Engineer: The target is a transposase-like zinc-binding domain-containing protein from uncultured Sneathia sp.

Target sequence: MEEKAIDKYLALNKEDQKSIYDNMLEEYVKKVRVCFFCKSRKIKKNGKQYNIQRFICLKCSKTFAVSTLPPQNKLKKYISLYIKEYDIKKISDILNVSPKQQFQWRTKFIDEINKIYEN

Starting binder: NSEEEMFEELLKEIAKNPELREKLKKLVKLVEKGKKEVQALKNGYVIIIDVQENGRVILYLGKGRIMLQKRFKNKEEALKYVEKALKLYQ

This is the structural model for those sequences.
Amino acid sequence: MEEKAIDKYLALNKEDQKSIYDNMLEEYVKKVRVCFFCKSRKIKKNGKQYNIQRFICLKCSKTFAVSTLPPQNKLKKYISLYIKEYDIKKISDILNVSPKQQFQWRTKFIDEINKIYEN
Amino acid sequence: NSEEEMFEELLKEIAKNPELREKLKKLVKLVEKGKKEVQALKNGYVIIIDVQENGRVILYLGKGRIMLQKRFKNKEEALKYVEKALKLYQ
């Protein structure tokens, strides 16, 4: 199944490949737009501190900063290494990303590929 | 279907390997004690038990580049599944 998903991805034109990346990135960003403590989506911007946007949760009243996306676009690099069939440890060593994050990105990557072929 | 069969085969492989089975046993004990996310990495294998906020559990198993997962409705079902494998495959 994974090898067929990679083949399906590589057969897509560049626009569809970019769409998969964009959708994966969008989902990753949405994860950080919820309350870090209670996971409520009822959050508001609460100013900036040291040029980092902070939020307040309207449900639990706690404040937090949004985690920034990896500054070196690790998601794009992850896709590149994954399609080359690097193992989990090698990818962790190269990108400094946790195995759990890799499992989550892999799941979404396969889901997005399958969505394209279903429509 | 195919991924579920691969998941069970990988779990069996882990449960049969003395070093990996001990790692898995330690993770089970930590989850029983209330830990929400635990992991072990050894010899190119990855084992993660992730107890989510809603009480559901994801068991992740990795071997080299292979990444497999299984979802459980709660902690009790996940630990029962893992402990059954540990008991069955010594």

Analyst: The structures and effects discussed here are a structural model's predictions, plausible but untested by experiment.

Engineer: True or false: the binder mutations D50W, K63M and M67N would boost predicted affinity.

Analyst: False; predicted affinity drops sharply, and no reliable pose remains. On the binder's strands, D50 forms a salt bridge with target K100, K63 grazes target I88, and M67 lies against target I88, Q102, F103 and R106. Tryptophan removes the charge and asparagine shortens a greasy side chain, so either could be responsible. The starting binder stays as the template.

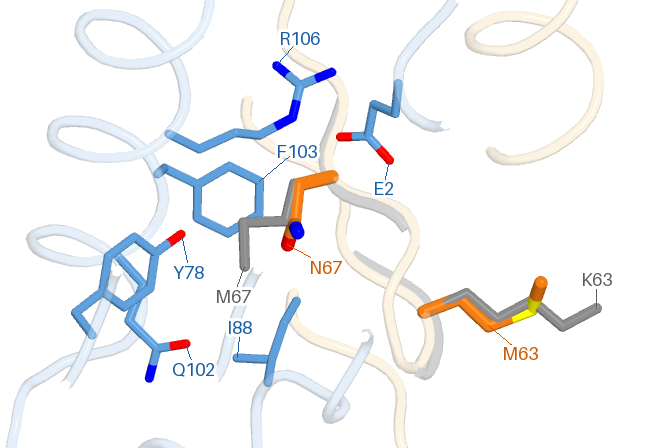
M67N and K63M laid onto the template's pose near target I88, F103 and R106, with old side chains gray, new ones orange and target residues blue. Each close-up shows one of several predicted models, with close polar atoms joined by dashes; some don't hold up in repeat predictions, and the text doesn't count them.

Engineer: Would L61F, G62A and K63F be a predicted gain or loss?

Analyst: A large loss, with no dependable placement. These third-strand positions only brush target I88 or F103. Added bulk might disturb the sheet, but such faint contacts don't explain the result.

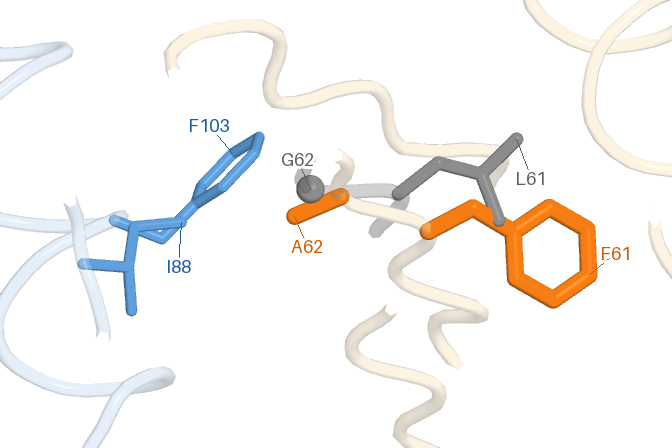
G62A and L61F with target I88 and F103.

Engineer: If we make Q39E, I48V and M67F, do we lose predicted affinity?

Analyst: Yes, heavily, and the pose becomes uncertain. Binder Q39 just reaches target P99, while I48 rests against target P99, K100 and F103. Valine may cover that patch less well, but the new charge at 39 and the ring at 67 could also matter.

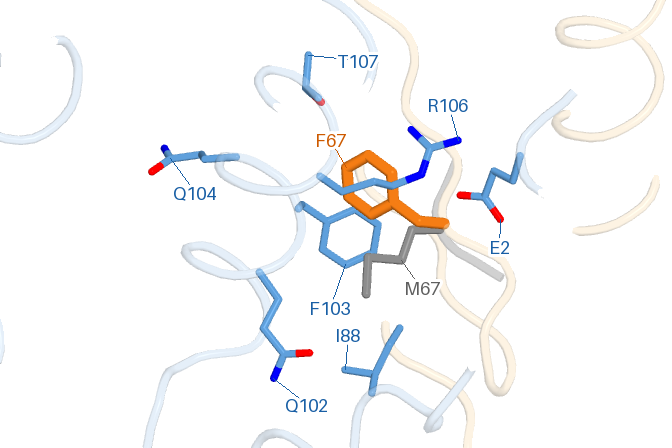
M67F laid onto the template's pose near target I88, Q102, F103 and R106.

Engineer: Explain briefly how E3V and Q39K change predicted binding.

Analyst: They erode it severely, leaving no trustworthy pose. Binder E3, in the first helix, is marginally in contact with target R106, as Q39 is with target P99. Both mutations make the binder more positive, which may suit this basic surface poorly, though the contacts alone don't establish that.

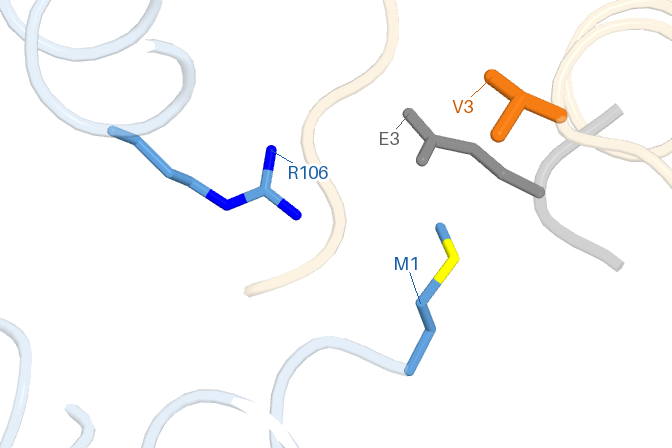
E3V with target M1 and R106.

Engineer: Do E37D, L41M and M67Y compromise modelled recognition of the target?

Analyst: No, modelled recognition improves, and this design becomes the template. On the first strand, D37 keeps the salt bridge to target K100. M41 settles against target K89 and P99, where leucine only skimmed P99. On the fourth strand, Y67 loses methionine's backbone hydrogen bond to target R106 but keeps its packing partners, reaches target Y82 and hydrogen-bonds to target Y78. Broader coverage probably helps, though no mutation can take sole credit.

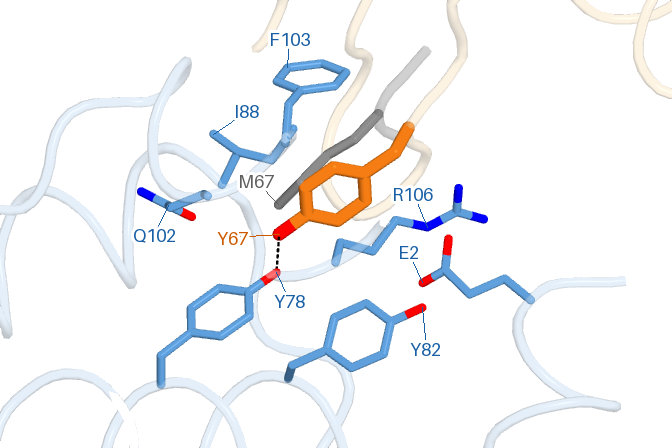
M67Y with target Y78, Y82, I88, Q102, F103 and R106.

Engineer: True or false: D50E and G62A would raise predicted affinity.

Analyst: False; it is predicted to fall steeply. E50 keeps the salt bridge to target K100, and A62 presses on target I88 and F103, which glycine scarcely met. However, binder Y67 loses target Y78 and Y82, and binder Q69 loses its hydrogen bond to target T107. The new methyl may wedge the surfaces apart, or the longer acid may shift them.

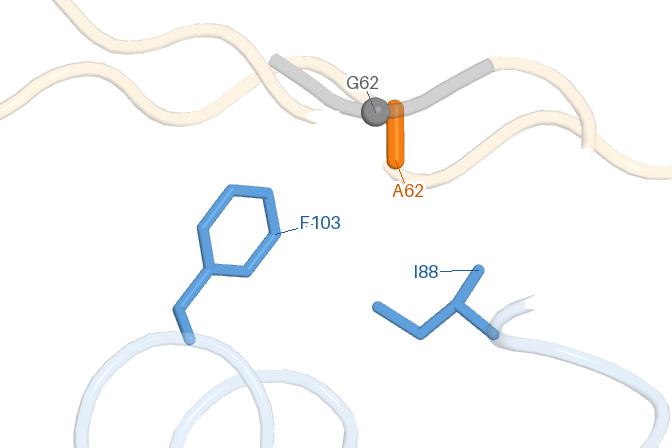
G62A with target I88 and F103.

Engineer: Are R65Y and Y67F an expected gain or loss for binding?

Analyst: A large expected loss, without a credible pose. Tyrosine cannot replace the salt bridge from binder loop residue R65 to target E85, and phenylalanine lacks the hydroxyl for bonding to target Y78. Either polar link may matter.

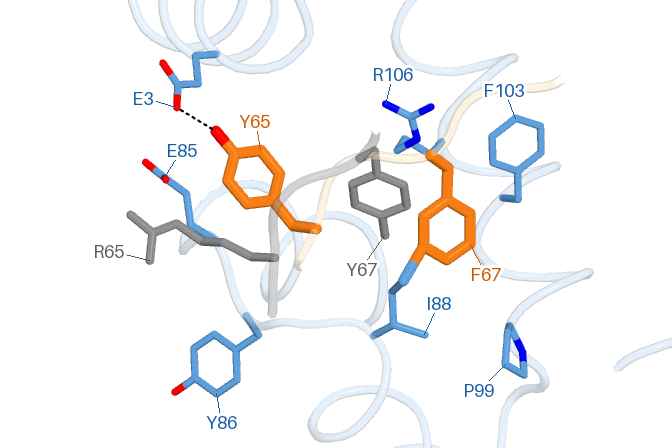
Y67F and R65Y with target E85, I88, F103 and R106.

Engineer: If we make K23A and R65H, does predicted affinity suffer?

Analyst: No, we gain predicted affinity, and both mutations enter the template. H65 stays against target E85, giving up the salt bridge and adding a backbone hydrogen bond to target D87. So that salt bridge appears dispensable. Position 23, in the binder's second helix, has no lasting target contact either way, although an indirect contribution is possible.

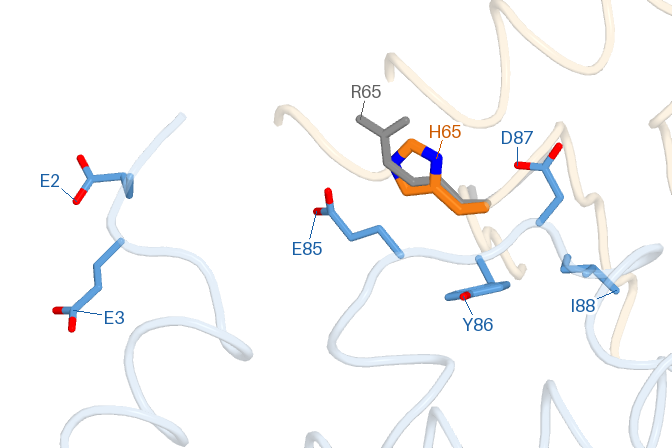
R65H with target E85, Y86, D87 and I88.

Engineer: How do H65I and Q69W change modelled binding?

Analyst: They weaken it greatly, and the model cannot settle on a pose. Isoleucine puts a branched, nonpolar group beside acidic target E85 and D87. Tryptophan replaces the fourth-strand glutamine that hydrogen-bonds to target T107, and may be too bulky there.

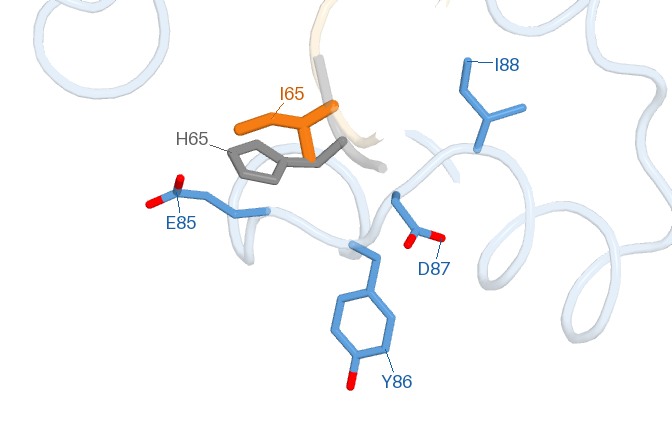
H65I with target E85, Y86, D87 and I88.

Engineer: Do G62L and Q69H compromise predicted recognition?

Analyst: Yes, it is predicted to suffer badly, with no convincing pose. Leucine may not fit where glycine skirts target I88 and F103, consistent with the earlier designs carrying alanine there. Histidine might also miss glutamine's hydrogen bond to target T107.

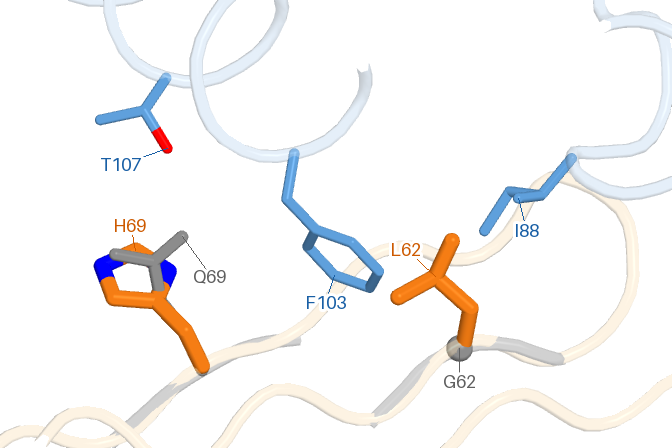
G62L and Q69H laid onto the template's pose near target I88, F103 and T107.

Engineer: True or false: Q39L, H65N and Y67E would strengthen predicted binding.

Analyst: False; predicted binding is far weaker and the placement unreliable. Glutamate could in principle pair with target R106, but it removes the ring covering target Y82, I88 and F103. That is a plausible cause, though the accompanying changes near target P99 and E85 could contribute.

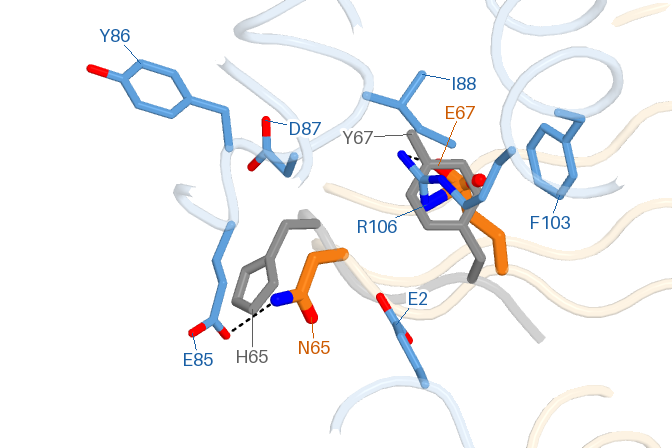
Y67E and H65N with target E85, D87, I88, F103 and R106.

Engineer: Would L61Q, L68A and R71Y be a gain or a loss in the predictions?

Analyst: A large loss, with no clear pose. Binder L61 and L68 hardly reach target F103, and R71 only grazes target T107. Those contacts explain little; losing the leucines may instead undermine the binder's own sheet.

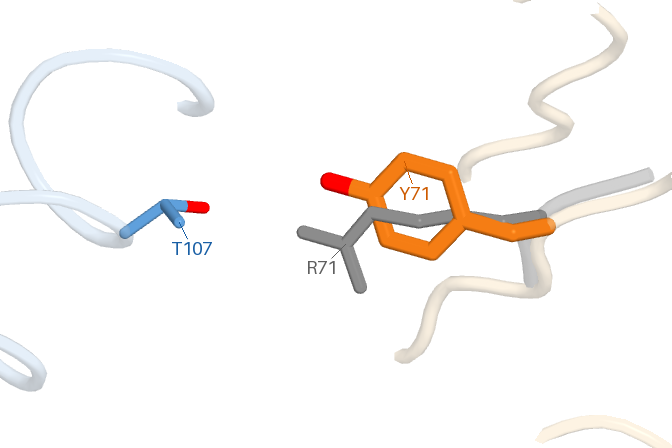
R71Y laid onto the template's pose near target T107.

Engineer: If we make G64Y, H65N and Y67K, do we lose expected affinity?

Analyst: Yes, expected affinity plunges and the pose is unresolved. Binder G64 hydrogen-bonds to target I88 backbone to backbone, and changing it together with H65 could reshape the loop. Lysine at 67 also removes the aromatic ring and brings positive charge near target R106.

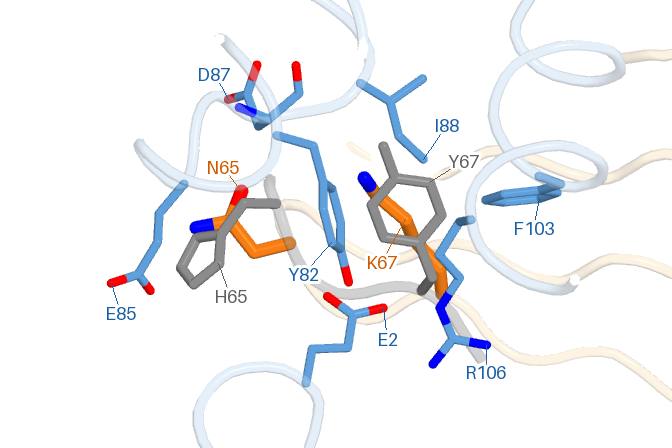
Y67K and H65N with target Y82, E85, D87, I88, F103 and R106.

Engineer: What do G64H and V82A do to predicted binding?

Analyst: They boost it, making this the new template. H64 keeps the backbone bond to target I88 and now both touches and hydrogen-bonds to target D87, so this position need not be glycine. Binder position 82, in the third helix, makes no persistent target contact before or after. The histidine is the likelier contributor, but it isn't isolated.

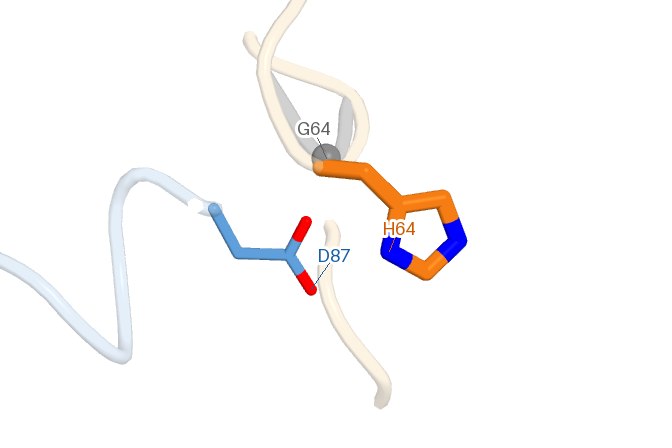
G64H with target D87.

Engineer: Do Y81F, K84E and L88E compromise modelled recognition?

Analyst: No, modelled recognition is about the same, and the template stays. These positions in the binder's third helix have no sustained target contact with either set of side chains, which probably explains the tolerance.

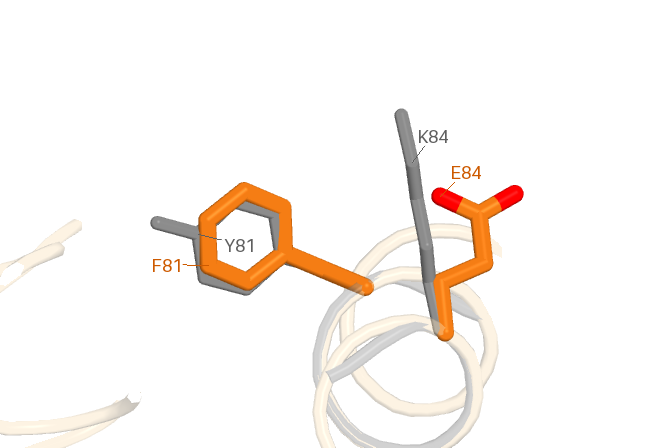
Y81F and K84E, with the old binder laid onto the new pose and no target residue near enough to draw.

Engineer: True or false: I48Y, D50G and Q69N would increase predicted affinity.

Analyst: False; predicted affinity goes far down, and no firm pose emerges. Tyrosine may crowd the patch of target P99, K100 and F103 that isoleucine covers. Glycine removes a salt bridge to target K100, and the shorter asparagine may fall short of target T107.

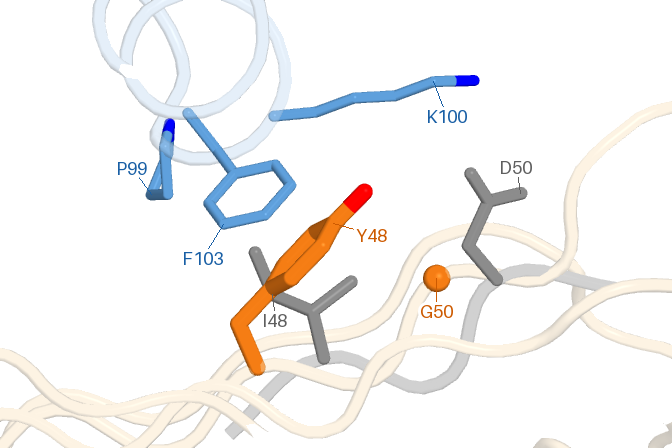
I48Y and D50G with target P99, K100 and F103.

Engineer: Would H64G and H65R be a predicted gain or loss?

Analyst: A loss, so the template stays. R65 restores the salt bridge to target E85 and makes a backbone hydrogen bond to target D87, which H65 no longer shows in this template. Binder V46 also gains contact with target P99. G64 keeps the backbone bond to target I88 but loses histidine's contacts with D87. The histidine pair seems to suit this acidic loop better, despite the missing salt bridge.

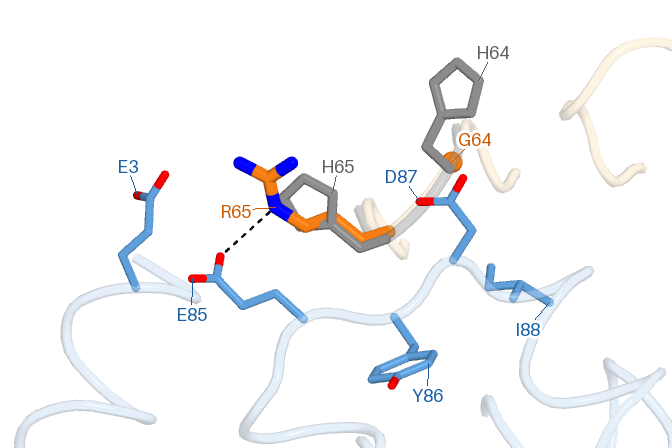
H65R and H64G with target E85, Y86, D87 and I88.

Engineer: Which design is best overall, and what does this target want?

Analyst: The best carries K23A, E37D, L41M, G64H, R65H, M67Y and V82A. It is predicted to bind far better than the start, with a confidently modelled interface.

Final binder: NSEEEMFEELLKEIAKNPELREALKKLVKLVEKGKKDVQAMKNGYVIIIDVQENGRVILYLGKHHIYLQKRFKNKEEALKYAEKALKLYQ

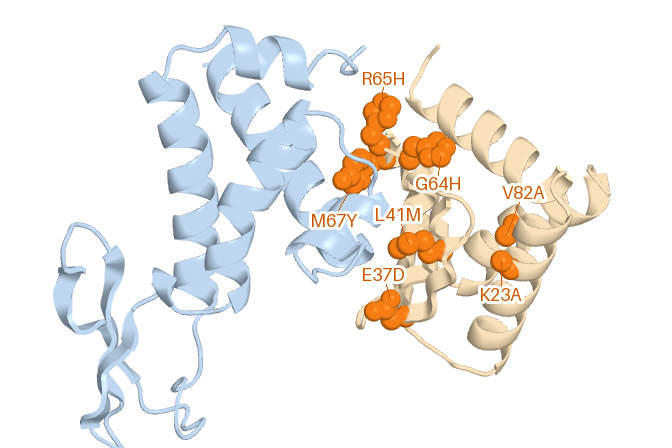
The whole final complex, target pale blue and binder pale orange, with side chains that differ from the start as orange spheres.

The predictions favor a sheet that covers target I88, P99 and F103 with binder V46, I48 and Y60, extended by M41 toward target K89. They favor tyrosine at binder 67, whose ring lies against target Y82, I88, F103 and R106 and which hydrogen-bonds to target Y78 and Q102 in the final design.

Around that center, they favor short acids at binder 37 and 50 for target K100, and glutamine at 39 and 69 for target P99 and T107. Histidines at binder 64 and 65 suit target D87 and E85, with the backbone bond from 64 to target I88 preserved.

They argue against enlarging binder G62, putting a charge at 67, resizing I48, or replacing D50, Q39 or Q69. Those mutations all came in combinations, so each warning is an inference.